The surface this nanobody covers on its target, a bacterial BrnT family toxin, is a patch of aromatic and aliphatic side chains fringed by charged ones, together with part of the toxin's N-terminal stretch. The structures and outcomes described here are all computed, and none comes from a binding experiment.

The target sequence is: MPDLRRSERLPWARPMLDNADAMEVLDWDFKEGDGIVKTYVWLKDFDYLMVLKKYPDGRRRLITSFWVEYQNTRRKLEKKYDRRIR

The starting nanobody is: QVQLVESGGGLVQTGDSLRLSCAASGRTDGIIVMGWFRQAPGKERELVAAIDTETGTTYYADFAKGRFTISRDNAKNMLYLRMSSLKPEDTAVYYCAAIRFRLEGGRLTISGYWGQGTQVTVSS

Structure prediction before any mutation:
Amino acid sequence: MPDLRRSERLPWARPMLDNADAMEVLDWDFKEGDGIVKTYVWLKDFDYLMVLKKYPDGRRRLITSFWVEYQNTRRKLEKKYDRRIR
Amino acid sequence: QVQLVESGGGLVQTGDSLRLSCAASGRTDGIIVMGWFRQAPGKERELVAAIDTETGTTYYADFAKGRFTISRDNAKNMLYLRMSSLKPEDTAVYYCAAIRFRLEGGRLTISGYWGQGTQVTVSS
Repeated sequence: MPDLRRSERLPWARPMLDNADAMEVLDWDFKEGDGIVKTYVWLKDFDYLMVLKKYPDGRRRLITSFWVEYQNTRRKLEKKYDRRIR
Repeated sequence: QVQLVESGGGLVQTGDSLRLSCAASGRTDGIIVMGWFRQAPGKERELVAAIDTETGTTYYADFAKGRFTISRDNAKNMLYLRMSSLKPEDTAVYYCAAIRFRLEGGRLTISGYWGQGTQVTVSS
């Protein structure tokens, strides 16, 4: 099984929730100011964010993950979501 | 494919301590986050504390800081919540939760799992 935490380039398709209870998960692609496209996965119930680099072949590699502790950070994420690649 | 079973709840008095346990079994590879949530009658379920399974970094709700400690035993797939200085407002059903990433056939699946809950009641 590929390991998300070992900095591997993972095959990617849009995440699907496979659970009996609703969990709020947002996922989106966003083109940064430097032209790099990143994939964000925000586990909102846990307030936990993963940021992955998107490669031209569609694979992703985990860049960082962290707790969304501050309202300012949360507001910035919401703005990126609003401007997501559709 | 992941089963979460909580234990350790009960009736205690204000000021007491209590340790909750959560046993994870089944397909536990790929669990990236575990946490404790609670739900009091008439209220929404709320995050209490969470832990990143790889780095061990933790997150606490404001009401939990300084009173509650989340920890995990990776070898036994056990998650713990040590609660101290308990107050009547901590009365709730406490749920263990986990997020698992699974990659099959080039498709990423995010699966969330909840335990059945354990009741904590704190009397005056």

Residues are numbered sequentially along each chain, without an antibody numbering scheme. Each round alters the binder and compares the result with the incumbent, the best design so far.

Round 1 makes Ile99Asp in CDR3, and computed binding goes down steeply. The isoleucine packs against the target's Met23, Leu43 and Phe46, whereas the aspartate variant finds no reliable pose. A carboxylate is costly to strip of water, and these nonpolar neighbors probably offer it nothing in return.

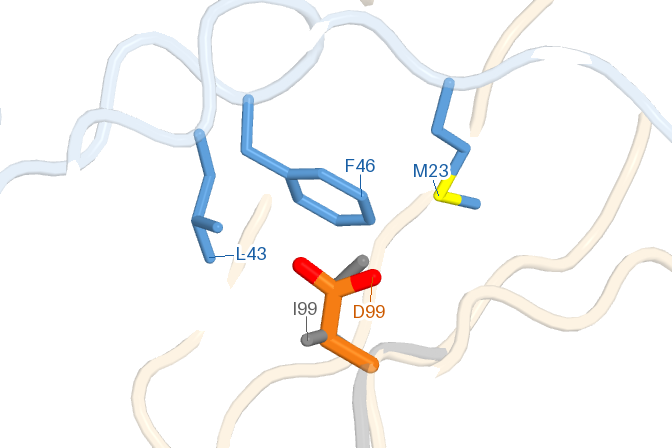
Ile99Asp, laid onto the earlier pose, beside target Met23, Leu43 and Phe46, with the old side chain gray, the new one orange and target residues blue. In every panel, a dashed line is a polar contact in that particular model; only those that persist from model to model count as bonds in the text.

Round 2 combines Arg27Val, Asp29Leu and Ile32Phe in CDR1, and the prediction is essentially unchanged. Neither Val27 nor Leu29 holds a steady contact, and their predecessors did little more. Binder position 32 trades the target's Met50 for packing and a backbone hydrogen bond with target Arg5. The pose shifts and loses some packing on target Phe46, so gains and losses may cancel. The starting design stays.

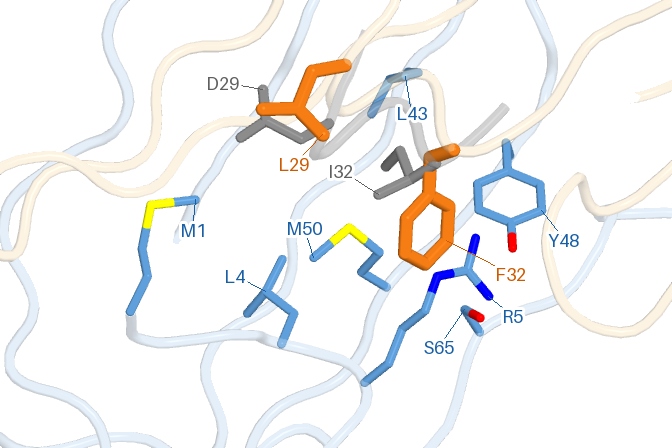
Ile32Phe and Asp29Leu, with target Met1, Arg5, Tyr48 and Met50.

With Phe101Asn in CDR3, the design of round 3 comes out behind in the prediction. The phenylalanine lies against the target's Leu4 and Met50, while the asparagine only grazes Leu4. CDR2 also loses its hydrogen bonds to target Tyr48 and Trp67, despite gains elsewhere. A small polar amide seems a poor replacement for a ring between these greasy side chains.

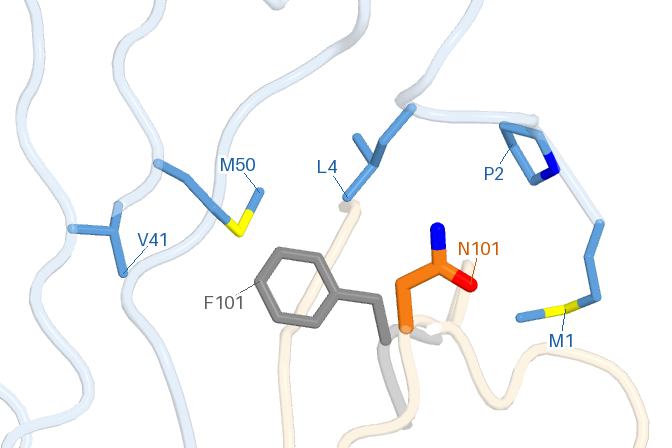
Phe101Asn, with target Leu4, Val41 and Met50.

Round 4 tries Gly35Arg at the end of CDR1, and the modelled interface deteriorates severely. The glycine just brushes the target's Phe46, and with arginine no dependable pose emerges. A glycine with little contact can still matter by leaving room, which a long, charged side chain would probably take away.

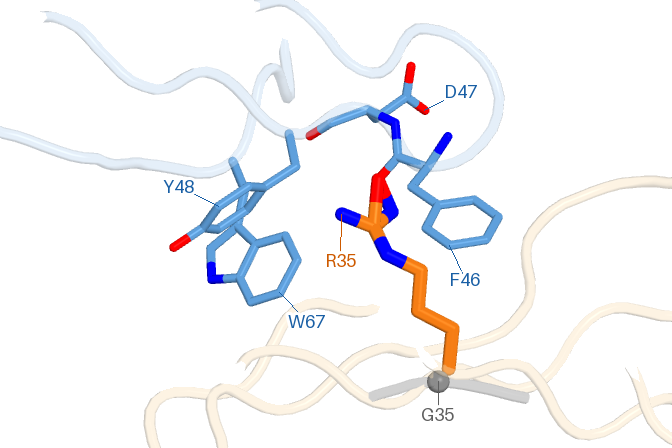
Gly35Arg, with target Phe46, Asp47, Tyr48 and Trp67.

Round 5 brings Ile51Ala to CDR2, and computed binding goes up. Either side chain only skims the target's Trp67, so local contacts do not explain the gain. The differences lie in CDR3, where Gly106 and Leu108 form backbone hydrogen bonds with target Ala13 and Met16, and Leu108 packs on target Pro15. This variant becomes the incumbent.

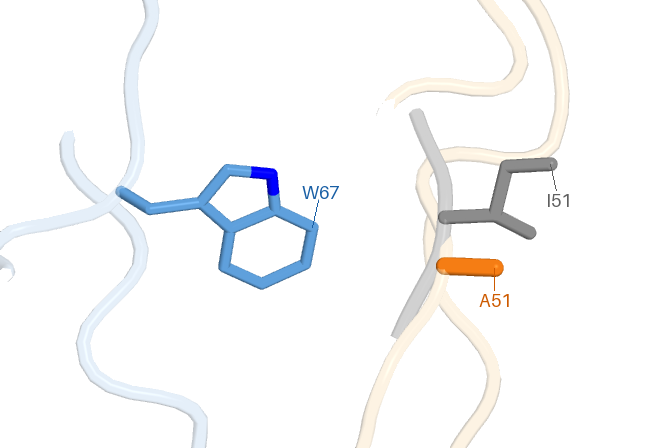
Ile51Ala, with target Trp67.

The substitution in round 6 is Ile110Pro in CDR3, and it comes out far behind in the prediction. The isoleucine packs on the target's Pro15, Leu17 and Val25, and its backbone hydrogen-bonds with target Met16 and Asp18. Proline keeps none of this, and the pose moves. With no amide hydrogen and a constrained backbone, proline is probably unable to pair with this stretch of the target.

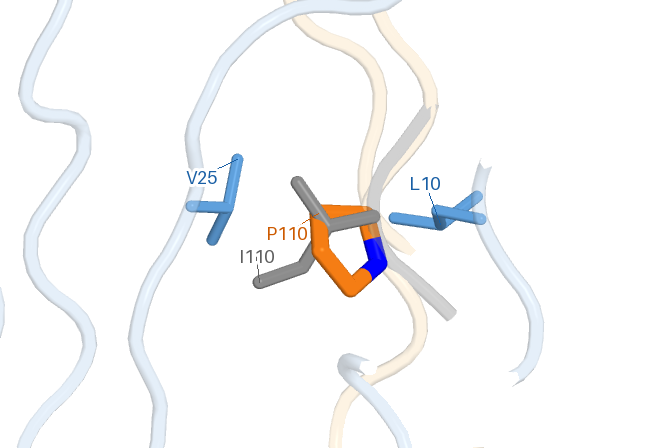
Ile110Pro, with the old binder laid onto the new pose, beside target Leu10 and Val25.

Round 7 joins Gly30Thr and Val33Ala in CDR1 with Gly106Arg in CDR3, and computed binding falls sharply. Binder position 30 has little contact either way. Ala33 retains the target's Tyr48 and Trp67 but loses Phe46, and Arg106 gives up the backbone bond to target Ala13. In the shifted pose, the binder's Leu47 and Ala50 also leave Phe46. Uncovering that ring is a plausible cause, though no single substitution can be blamed.

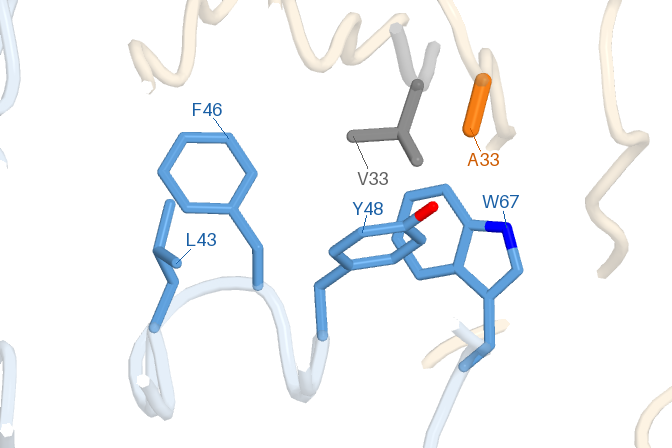
Val33Ala, with target Leu43, Phe46, Tyr48 and Trp67.

In round 8, Tyr59Phe in CDR2 accompanies Ile99Gly and Phe101Leu in CDR3, and the modelled interface deteriorates badly, leaving no trustworthy pose. The original residues cover much of the site: Tyr59 meets target Trp67 and Glu69, Ile99 meets target Met23, Leu43 and Phe46, and Phe101 meets target Met1, Leu4 and Met50. Removing the side chain at 99 is a likely contributor, given round 1, but it is not isolated here.

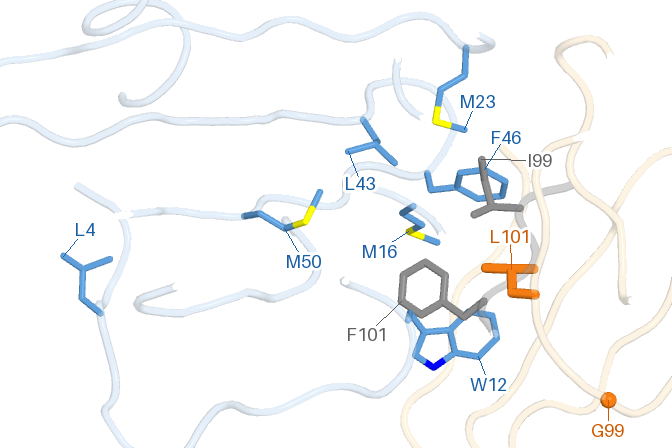
Phe101Leu and Ile99Gly, with target Leu4, Met23, Leu43, Phe46 and Met50.

Round 9 tests Val33Leu in CDR1, and computed binding holds level. Leucine packs on the same three target aromatics as valine: Phe46, Tyr48 and Trp67. The pose adjusts, gaining packing on target Val41 and Met50 while the binder's Asp52 and Glu54 lose their salt bridges to target Arg5. The extra carbon appears tolerated without being useful, and the incumbent keeps valine.

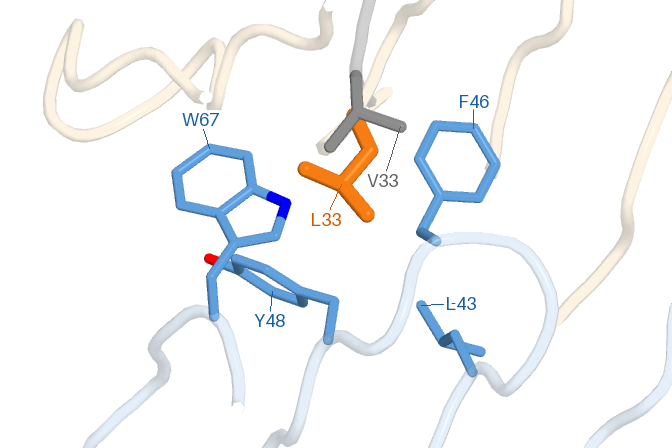
Val33Leu, with target Leu43, Phe46, Tyr48 and Trp67.

Ala51Leu in CDR2, with Ser111Tyr and Tyr113Asn in CDR3, puts round 10 far behind in the prediction. Binder positions 51 and 113 remain marginal to the interface. Ser111 donates a hydrogen bond to the target's Asp18, while the tyrosine merely rests against it, and the CDR3 contacts gained in round 5 disappear. Those polar losses may matter, but the three substitutions cannot be separated.

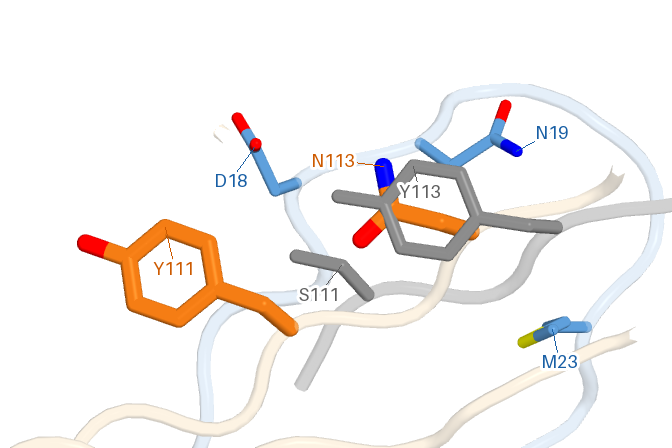
Ser111Tyr and Tyr113Asn, with target Asp18, Asn19 and Met23.

Round 11 makes Tyr59His in CDR2, and the modelled interface improves. Histidine preserves the tyrosine's packing on the target's Trp67 and Glu69, and adds both packing and a hydrogen bond with target Asp47. Its compact ring can lie against an aromatic while offering a donor to a carboxylate, which likely suits this mixed edge of the site. His59 joins Ala51 in the incumbent.

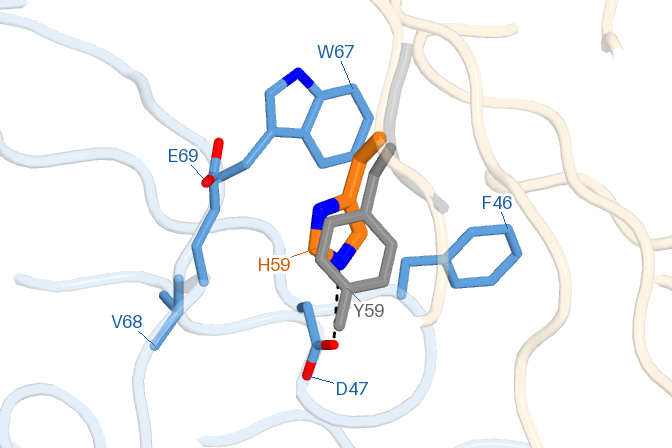
Tyr59His, with target Asp47, Trp67 and Glu69.

Round 12 applies Ala51Ile, restoring the original CDR2 residue, and the prediction scarcely moves. Contact with the target's Trp67 is faint as before, and the binder's Ile32 slips off target Tyr48. The advantage of alanine in round 5 thus seems to depend on the surrounding sequence, or to be less robust than it looked. Ala51 stays in the incumbent.

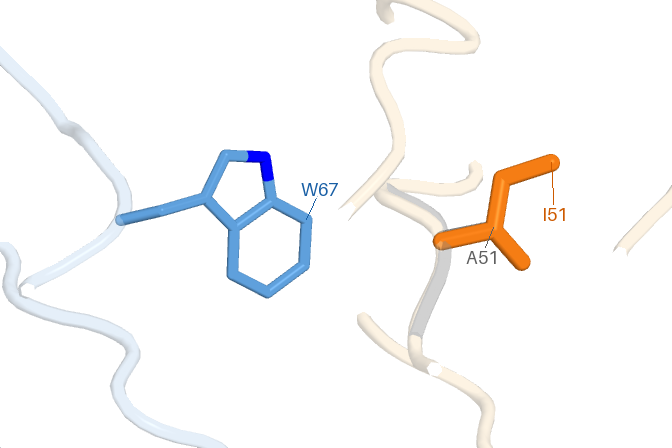
Ala51Ile, with target Trp67.

Round 13 groups Thr57Glu in CDR2 with Arg107Ser and Ile110Val in CDR3, and computed binding stays about the same. Glu57 forfeits the threonine's hydrogen bond to the target's Trp67, and Ser107 drops the arginine's contacts with target Arg14 and Met16. Val110 loses the isoleucine's backbone bonds and only brushes nearby hydrophobic residues. As the pose shifts, however, the binder's Leu103 reaches target Leu52 and Arg60, which may compensate. The substitutions are not kept.

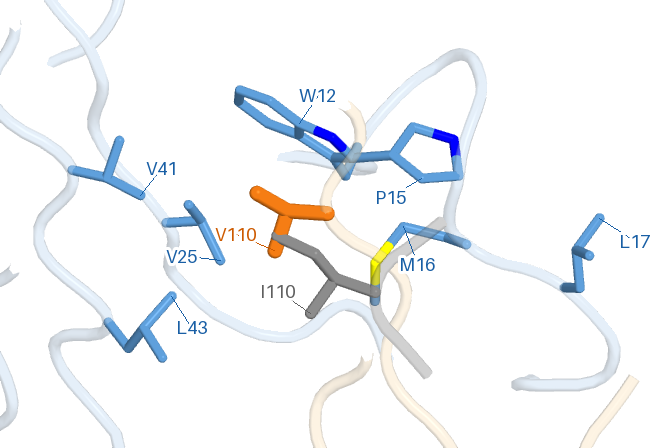
Ile110Val, with target Trp12, Leu17, Val25, Val41 and Leu43.

Round 14 places Ala51Pro, Asp52Glu and Glu54Asp together in CDR2, and the modelled interface deteriorates greatly. Asp52 forms a salt bridge with the target's Arg5, hydrogen-bonds to target Tyr48 and packs on Tyr48 and Trp67; Glu52 holds none of these. Asp54 still touches Arg5 but loses its salt bridge, and the pose changes. The charges are conserved, so altered reach or a backbone distorted by proline could be responsible.

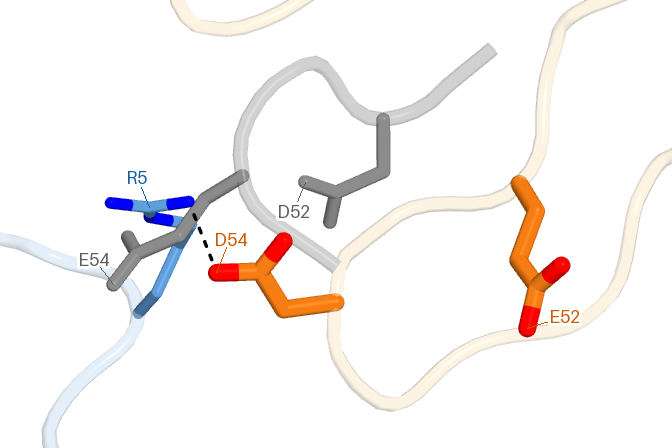
Asp52Glu and Glu54Asp, with the old binder laid onto the new pose, beside target Arg5.

In round 15, Ala51Ile and Thr57Ser in CDR2 arrive with Gly106Tyr in CDR3, and the design comes out ahead in the prediction. Ser57 keeps the hydrogen bond to the target's Trp67, and Ile51 remains peripheral. Where Gly106 made a backbone bond to target Ala13, the tyrosine packs on target Asp57, Gly58 and Arg59. In the new pose, the binder's Leu103 meets target Arg60 and Ile110 meets target Val41. A broad ring covering fresh surface is an appealing explanation, but its effect is not isolated. All three substitutions pass into the incumbent.

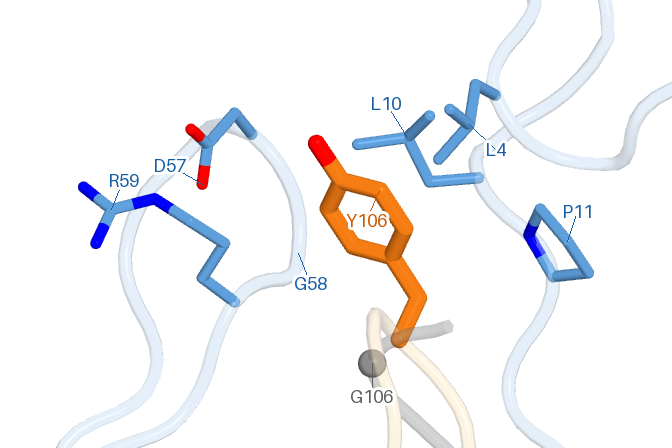
Gly106Tyr, with the old binder laid onto the new pose, beside target Asp57, Gly58 and Arg59.

Round 16 introduces Gly35Leu in CDR1, and computed binding goes down by a wide margin. Glycine sits lightly by the target's Phe46, while leucine packs on target Trp67 in a displaced pose. The binder's Val33 leaves Phe46, and its Phe37 leaves target Asp45. Since both a charged and a nonpolar replacement do poorly here, bulk is the likely problem.

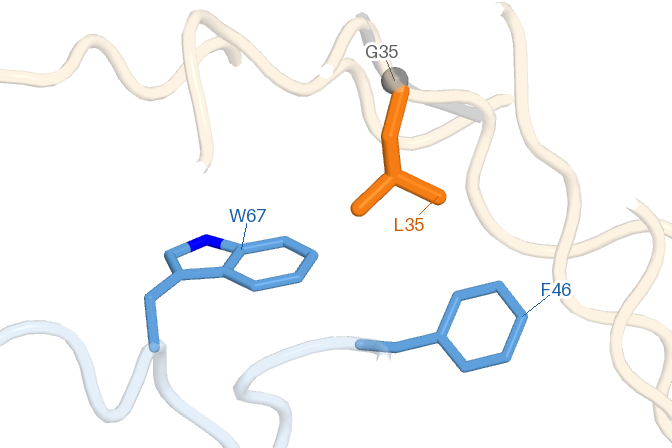
Gly35Leu, with the old binder laid onto the new pose, beside target Phe46 and Trp67.

Round 17 makes Gly112Ser in CDR3, with no real change in the prediction. Serine packs on the target's Met23, which glycine only grazes, and a shift in pose brings the binder's Ala50 against target Phe46. Added contacts evidently need not raise computed binding, and the incumbent stands.

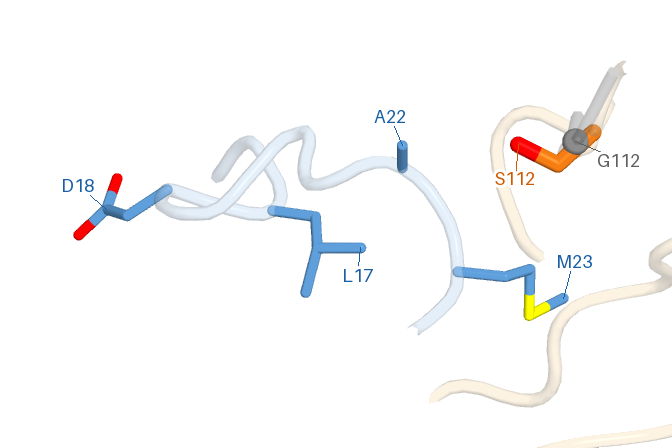
Gly112Ser, with target Leu17, Asp18 and Met23.

The best design overall is the one from round 15, which comes out far ahead of the start in the prediction and has a confidently modelled interface. It carries Thr57Ser, Tyr59His and Gly106Tyr, with position 51 back at isoleucine.

Its sequence is: QVQLVESGGGLVQTGDSLRLSCAASGRTDGIIVMGWFRQAPGKERELVAAIDTETGSTHYADFAKGRFTISRDNAKNMLYLRMSSLKPEDTAVYYCAAIRFRLEGYRLTISGYWGQGTQVTVSS

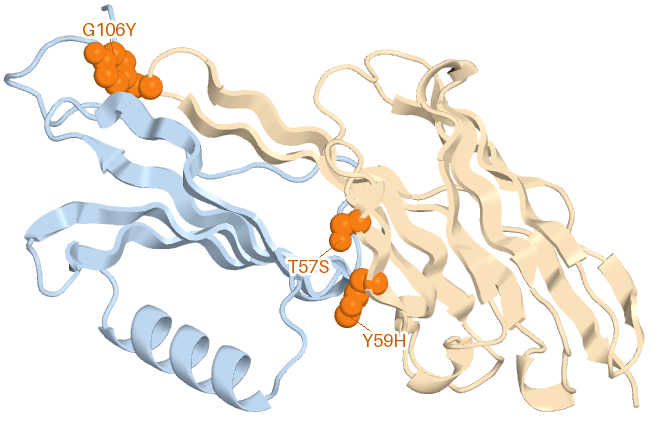
The final complex, with the target pale blue, the binder pale orange and side chains that differ from the start as orange spheres.

The predictions favor, above all, a close nonpolar fit around the target's Phe46. The binder supplies it through Val33, Ala97, Ile99 and the framework residues Phe37 and Leu47, with Gly35 apparently leaving the necessary room. Binder position 33 accepts valine or leucine. Position 99 is best left hydrophobic, and position 101 does better with phenylalanine than asparagine against target Met50.

Around that core, the predictions favor compact polar side chains on the binder: Asp52 bonding to target Tyr48, serine or threonine at 57 bonding to target Trp67, and histidine at 59 reaching target Asp47, the best-explained single gain. In the best design, CDR3 extends the footprint, with Tyr106 on the target loop around Asp57 and Leu103, Leu108 and Ile110 on target Arg60, Leu52 and Val41, respectively.

The binder substitutions to avoid, by these predictions, are bulk at 35, an acid at 99, a small polar residue at 101 and proline at 110. Reworking positions 51, 52 and 54 together also calls for caution, even when the charges stay the same.